# Tuning a minibinder against a Paracoccidioides 14-3-3 domain-containing protein

The target is a 14-3-3 domain-containing protein from Paracoccidioides, or possibly one domain of it: MKSSSSSTPAGSSKSRNVTSIHLNLCGLMASNLLATYEAEAQKFYAEALAAANMLDQIEEDLDVMKTKNLSKTLILEVTVKTLVKN

The starting design is a 76-residue minibinder: FKKEKLSIQKRFSKVDKEQAELIDKALSRLAEIRASGEPASPEALKEFKDARSKAMELSEELDKIMKEELEKKAKA

Folding the sequences together gives this model.
């Protein structure tokens, strides 16, 4: 004697299902928006880090060139003075 | 000949000064951007890359001037 009753109030059940589907869709949309925000934030962070690393490299290259020029200037001065003496 | 040697030294000094001014200006602006605490914009990065490229070109020109003078000394 299996007594199983599947009657449900039609309007209430259908309205509750539609509301539950809307809440689930809103939750999926919010989760997708958060994931999108996180991906955008990670992209901006990676770009900022790459920019900082590039600035560090450019600064080092400029400093190295400045140091090497001091050596070149000194060598040229000695060379010119030697030729003038002759 | 004396005027020619002074012209070479003057040419070297002009290129050296141009490069030094370029480098000092770039380093000063770099320090300003770091002090701001904000990441450099793509436009600023391009300016720094261009400044580095120009400084490298000027370094090559300085090397050429030095090579010319050394070749004259080797000839004498």
């Amino acid at each position: 004697m299996k007594s199983s009753s599947s009657s449900t109030p039609a309007g209430s059940s259908k309205s509750r299902n539609v509301t539950s589907i809307h809440l689930n869709l809103c939750g999926l949309m919010a989760s997708n928006l958060l994931a999108t925000y996180e991906a955008e934030a990670q992209k901006f962070y990676a770009e900022a880090l790459a920019a900082a690393n590039m600035l560090d490299q450019i600064e080092e290259d400029l400093d190295v060139m400045k140091t090497k020029n001091l050596s070149k200037t000194l060598i040229l001065e000695v060379t010119v003075k030697t030729l003038v003496k002759n | 000949f004396k005027k020619e040697k002074l012209s070479i030294q003057k040419r070297f000094s002009k290129v050296d000064k141009e490069q030094a001014e370029l480098i000092d200006k770039a380093l000063s602006r770099l320090a300003e951007i770091r002090a701001s605490g904000e990441p450099a914009s793509p436009e600023a990065l391009k300016e720094f890359k261009d400044a580095r490229s120009k400084a490298m070109e000027l370094s090559e020109e300085l090397d050429k001037i030095m090579k010319e003078e050394l070749e004259k000394k080797a000839k004498a």

The site is a helical stretch of the target, with hydrophobic residues such as Leu55, Leu62 and Leu76 set among charged and polar ones. The binder lays two helices along it. All structures and binding effects here come from computer modeling, not measurement.

## Trial 1: Ile33Val/Arg34His

Modeling suggests that the binder retains its affinity with Ile33Val/Arg34His. In helix 1, Arg34's salt bridges to target Asp56 and Glu59 give way to a histidine hydrogen bond to the latter. Val33 grazes target Leu55, where isoleucine had no stable contact. The starting design stays.

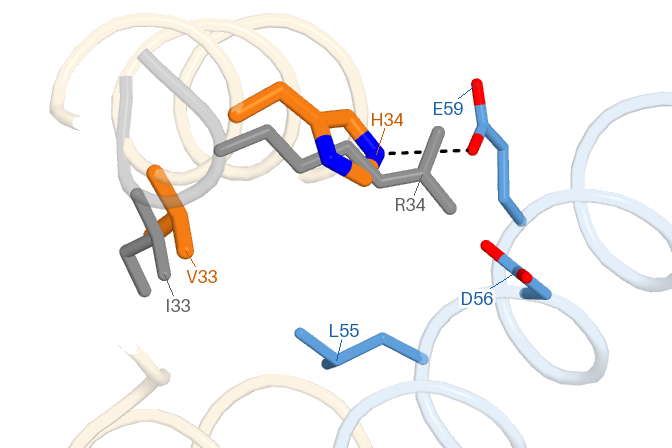
Arg34His and Ile33Val beside target Leu55, Asp56 and Glu59, with old side chains gray, new ones orange and target residues blue. Throughout, dashed lines are the polar contacts of just the one model drawn; the description keeps to bonds found in a majority of the models.

## Trial 2: Phe48Leu/Glu69Leu

With Phe48Leu/Glu69Leu, predicted affinity goes up. In helix 2, Leu69 packs against target Leu76, Thr79 and Leu83, which glutamate only skimmed. Leu48 keeps phenylalanine's contact with target Ile58 but loses target Leu55. Replacing a charge beside a hydrophobic patch plausibly helps, though neither mutation is tested alone. Both carry forward.

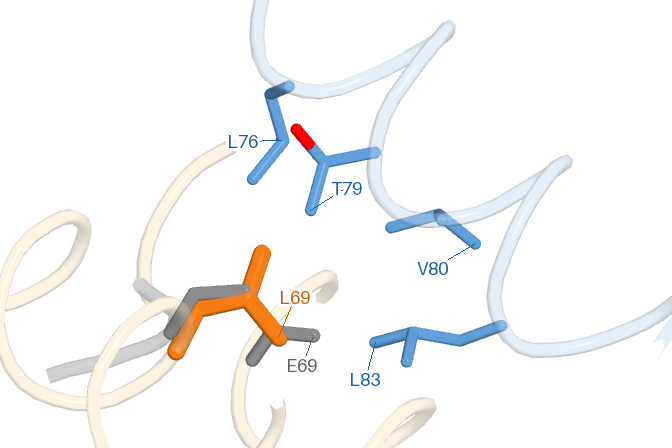
Glu69Leu beside target Leu76, Thr79, Val80 and Leu83.

## Trial 3: Lys5Ala/Leu30Ile/Leu62Gln

Our calculations indicate that Lys5Ala/Leu30Ile/Leu62Gln favors complex formation. In helix 2, Gln62 hydrogen-bonds to target Asn69, as a leucine side chain cannot. Ala5 gives up lysine's hydrogen bond to target Leu83, while binder Lys2 and Leu6 engage target Val84. Ile30 keeps leucine's partners, target Leu55 and Glu59. The credit may be shared, and all three carry forward.

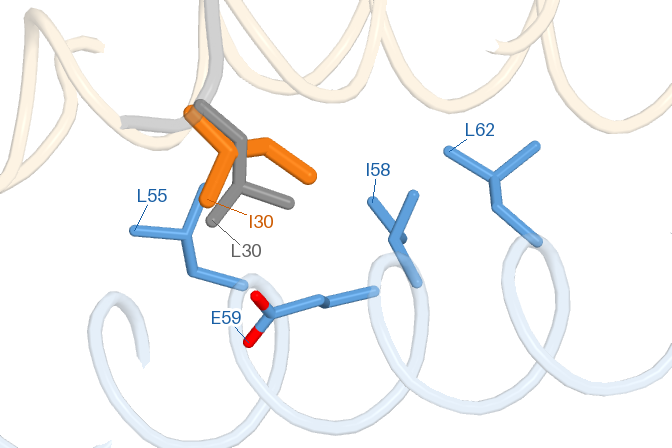
Leu30Ile beside target Leu55, Ile58, Glu59 and Leu62.

## Trial 4: Asp16Glu/Ile23Val/Arg52Gly

Predicted affinity after Asp16Glu/Ile23Val/Arg52Gly is about unchanged. Glycine removes Arg52's salt bridge to target Asp61, and the shorter Val23 keeps target Leu62 but loses target Met65 and Lys66. Glu16 preserves a hydrogen bond to target Asn69, and binder Gln19 adds another, perhaps compensating. None is kept.

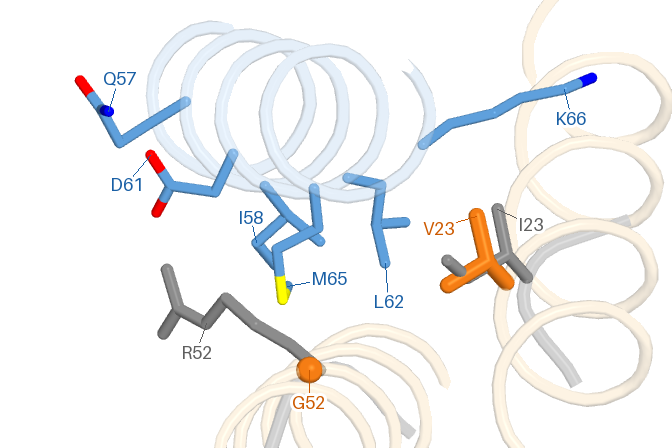
Arg52Gly and Ile23Val beside target Ile58, Asp61, Leu62, Met65 and Lys66.

## Trial 5: Asp24Glu/Met66Val

Our model suggests that Asp24Glu/Met66Val has little effect on target recognition. Glu24 conserves the negative charge and the salt bridge to target Lys66. Val66 only brushes target Ile75 and Leu76, where methionine packed, while binder Lys73 picks up target Thr79. Neither mutation is kept.

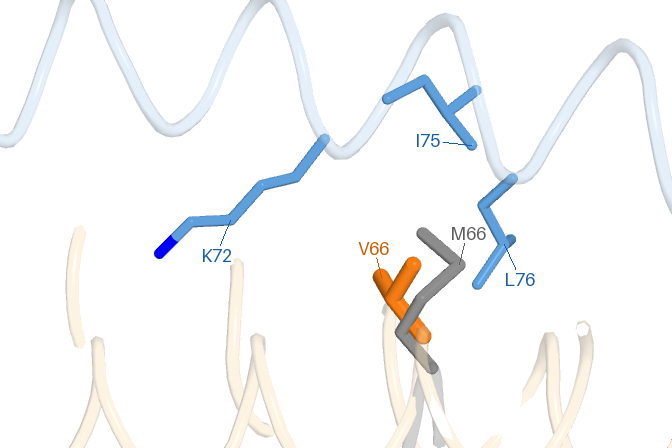
Met66Val beside target Lys72, Ile75 and Leu76.

## Trial 6: Ala5Ile/Gln19His/Ile30Ser

With Ala5Ile/Gln19His/Ile30Ser, computed binding holds steady against the best design so far. Ile5 rests on target Val80 and Leu83, and His19 on target Met65 and Asn69, firming up loose contacts. Ser30 trades packing against target Leu55 for a hydrogen bond to target Glu59. Gains and losses may cancel, and the set is dropped.

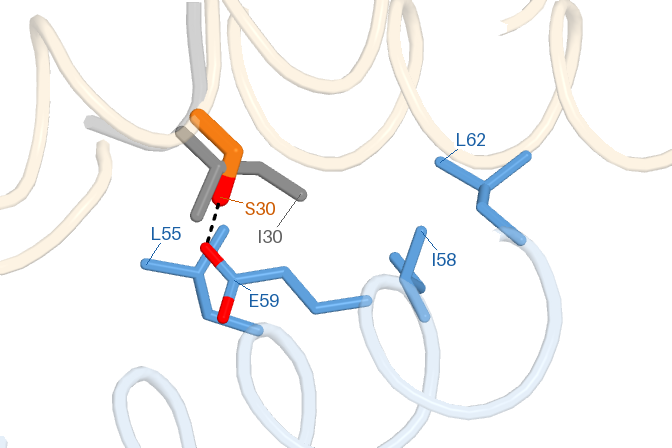
Ile30Ser beside target Leu55, Ile58, Glu59 and Leu62.

## Trial 7: Asp16Ser/Arg34Lys/Lys72Leu

Modeling suggests that the binder gains affinity with Asp16Ser/Arg34Lys/Lys72Leu. Ser16 replaces aspartate's hydrogen bond to target Asn69 with a backbone one, and binder Gln19 engages the same asparagine. Lys34 keeps arginine's salt bridges and leans on target Leu55. Leu72 grazes target Leu83, where lysine had no lasting contact. Shedding charge at binder positions 16 and 72 may help, but the effects are not separated. All three carry forward.

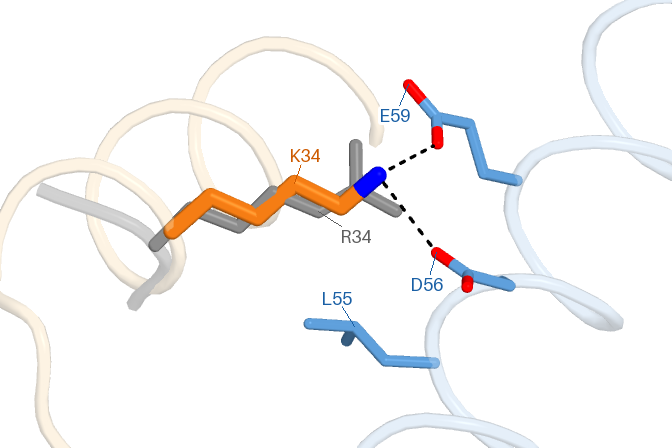
Arg34Lys beside target Leu55, Asp56 and Glu59.

## Trial 8: Gln9Arg/Ser16Ala/Leu22Val

With Gln9Arg/Ser16Ala/Leu22Val, predicted affinity is flat. Arg9 retains glutamine's packing against target Leu76 and Val80 and adds a salt bridge to target Glu77. Ala16 keeps the backbone bond, and position 22 stays off the interface. Binder Gln62 loses its hydrogen bond to target Asn69, possibly offsetting the new bridge. Nothing is kept.

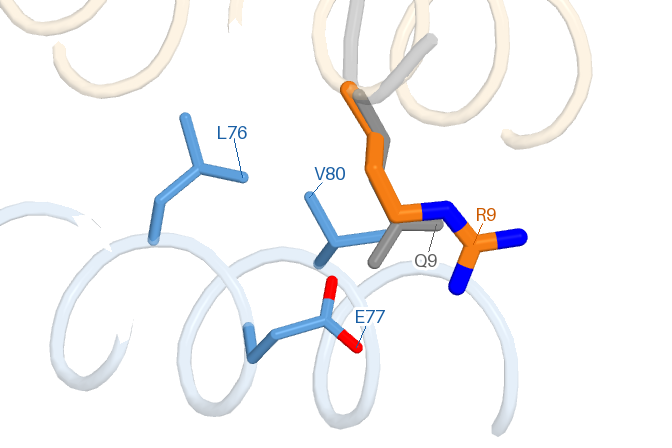
Gln9Arg beside target Leu76, Glu77 and Val80.

## Trial 9: Asp24Asn/Ala76Met

Our calculations indicate that Asp24Asn/Ala76Met is neutral toward complex formation. Uncharged Asn24 turns the salt bridge to target Lys66 into a hydrogen bond. At the binder's tail, Met76 settles against target Leu83, which alanine scarcely reached. The best design so far stands.

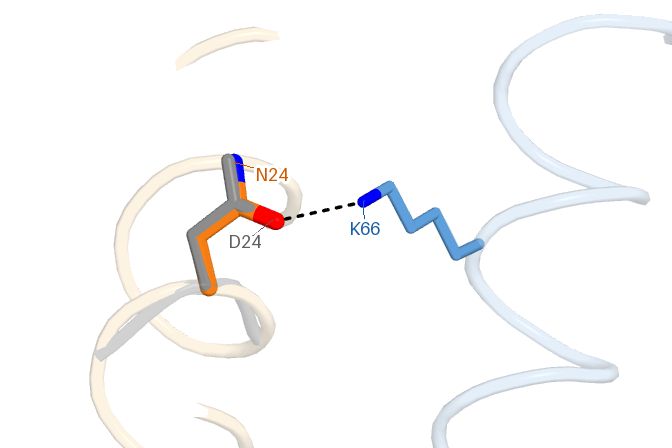
Asp24Asn beside target Lys66.

## Trial 10: Ile23Lys/Ile30Leu/Lys73Asp

Predicted affinity after Ile23Lys/Ile30Leu/Lys73Asp is reduced. Lys23 loses isoleucine's contacts with target Leu62 and Met65 and lies against the like-charged target Lys66. Leu30 and Asp73 keep their old partners and add target Ile58 and Thr79, respectively. A charge in a hydrophobic spot makes position 23 the likeliest cause, though it is not isolated. The set is dropped.

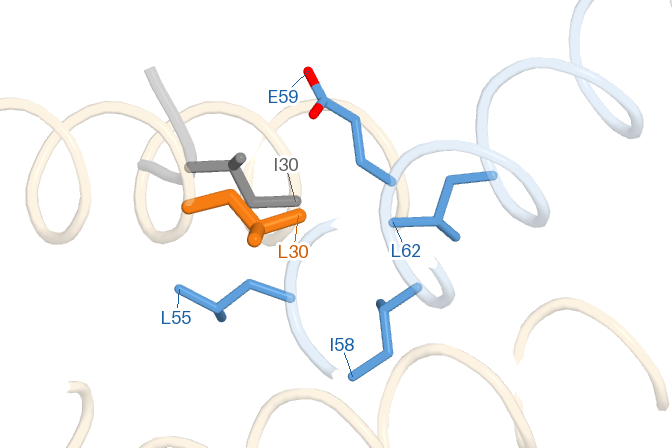
Ile30Leu beside target Leu55, Ile58, Glu59 and Leu62.

## Trial 11: Lys2Ile/Leu48Val

Our model suggests that Lys2Ile/Leu48Val leaves recognition much as it was. Ile2 still packs against target Val84 but cannot make lysine's hydrogen bond to its backbone. Val48, though shorter than leucine, still reaches target Ile58. Neither is kept.

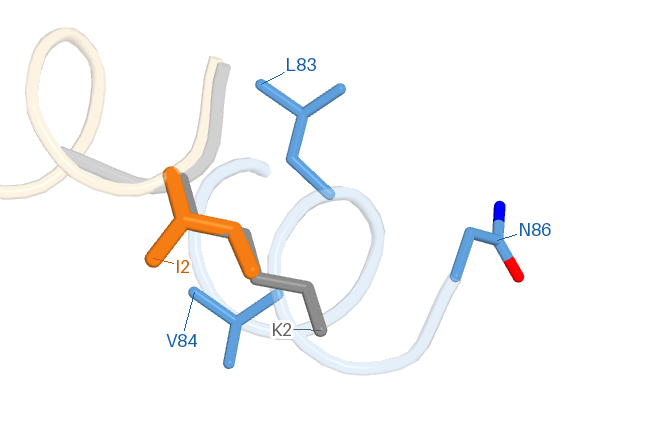
Lys2Ile beside target Leu83, Val84 and Asn86.

## Trial 12: Ser16Asp/Leu72Glu

With Ser16Asp/Leu72Glu, computed binding deteriorates relative to the best design so far. Asp16 hydrogen-bonds to target Asn69 in place of serine's backbone bond, but binder Gln19 loses its hold on that residue. Glu72 gives up leucine's light contact with target Leu83. Either new charge could be responsible, and both are dropped.

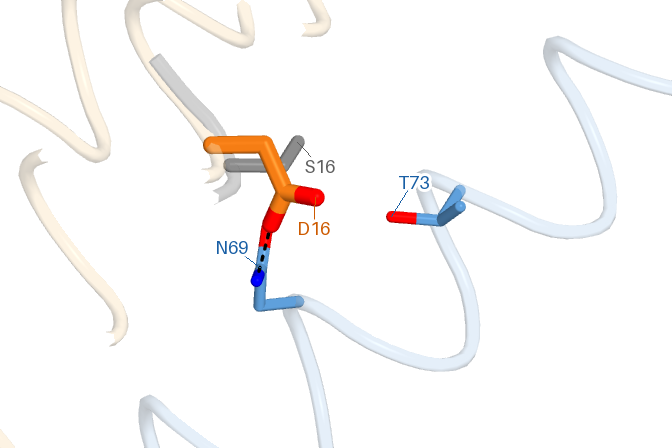
Ser16Asp beside target Asn69 and Thr73.

## Trial 13: Ser16Ala/Arg52Ala

Modeling suggests that the binder keeps its affinity with Ser16Ala/Arg52Ala. Ala16 preserves the backbone bond, while Ala52 loses arginine's salt bridge to target Asp61 and its close packing against target Ile58. As with glycine earlier, that bridge appears dispensable. Neither mutation carries forward.

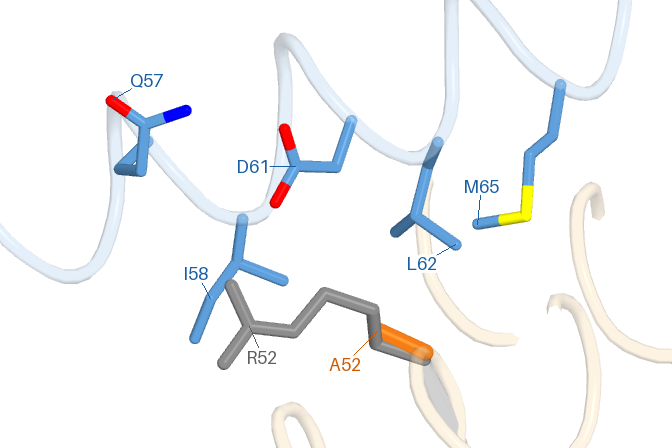
Arg52Ala beside target Ile58, Asp61, Leu62 and Met65.

## Trial 14: Gln9Arg/Ser16Ala/Gln62Leu

With Gln9Arg/Ser16Ala/Gln62Leu, predicted affinity stays level. Arg9 again pairs with target Glu77, and Ala16 keeps the backbone bond. Nonpolar Leu62 on the binder forfeits glutamine's hydrogen bond to target Asn69 and only skims target Lys72. One polar contact may replace another, and the set is not kept.

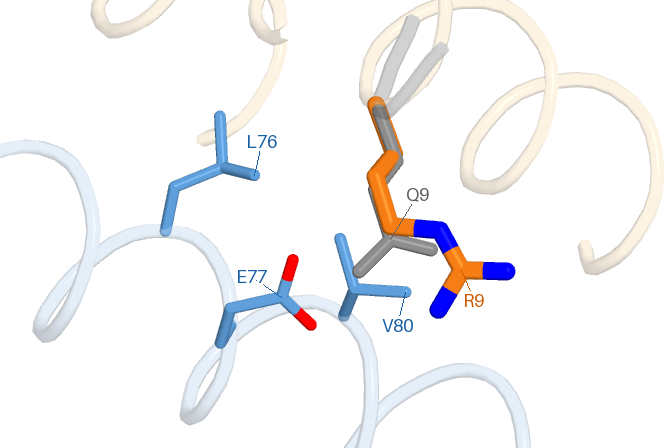
Gln9Arg beside target Leu76, Glu77 and Val80.

## Trial 15: Ser16Ala/Leu27Phe

Our calculations indicate that Ser16Ala/Leu27Phe neither favors nor disfavors the complex. The larger Phe27 keeps leucine's contacts with target Glu59 and Leu62 and extends to target Asp63. Ala16 retains its backbone bond, but binder Gln19 and Gln62 loosen around target Asn69. Neither mutation is kept.

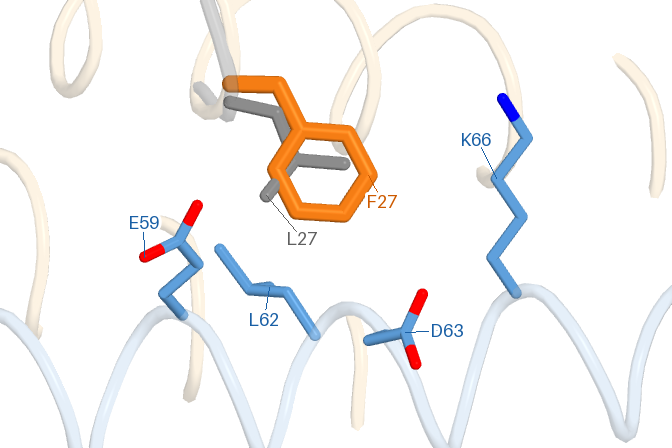
Leu27Phe beside target Glu59, Leu62, Asp63 and Lys66.

## Trial 16: Ser16Ala/Lys34Arg/Leu70Phe

Predicted affinity after Ser16Ala/Lys34Arg/Leu70Phe is essentially unchanged. Arg34 makes the same contacts as lysine, suggesting that either cation serves. Phe70 packs against target Ile75 and Thr79, where leucine only brushed the threonine. Ala16 keeps its backbone bond, while other contacts with target Asn69 thin again. The set is dropped.

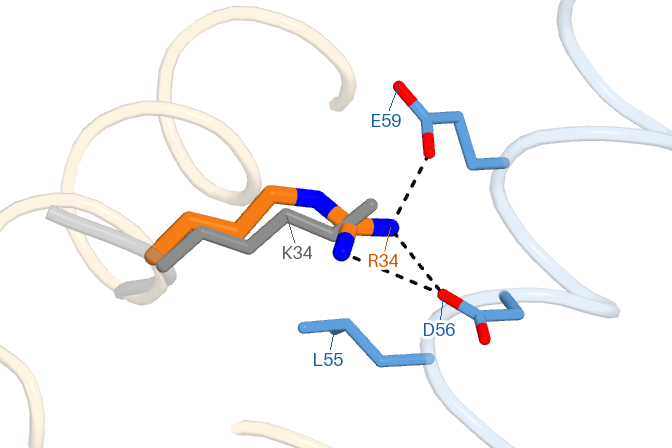
Lys34Arg beside target Leu55, Asp56 and Glu59.

## The final design

The best design overall comes from trial 7 and is predicted to bind far better than the start. It carries Lys5Ala/Asp16Ser/Leu30Ile/Arg34Lys/Phe48Leu/Leu62Gln/Glu69Leu/Lys72Leu.

Its sequence is: FKKEALSIQKRFSKVSKEQAELIDKALSRIAEIKASGEPASPEALKELKDARSKAMELSEEQDKIMKELLELKAKA

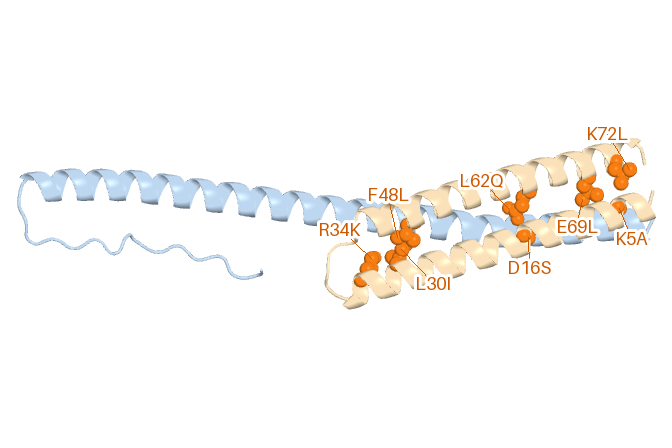
The final complex, with the target pale blue, the binder pale orange and side chains that differ from the start as orange spheres.

## What this target wants

The predictions favor a long hydrophobic seam. Binder Ile23, Leu27, Ile30, Leu45 and Leu48 cover the target from Ala51 to Lys66, while binder Phe12, Met66 and Leu69 surround target Leu76.

Around target Asn69, they favor neutral side chains: serine or alanine at binder position 16, with glutamines at 19 and 62 supplying hydrogen bonds, though both glutamines appear replaceable. Lysine or arginine at binder position 34 complements target Asp56 and Glu59, and an acid or amide at 24 suits target Lys66.

The variants predicted to bind worse include lysine at binder position 23, or acids at both 16 and 72, so those choices are best avoided. Variants with an extra salt bridge or larger aromatic side chains bring no clear computed gain. Since every trial combines mutations, each single-position preference remains an inference.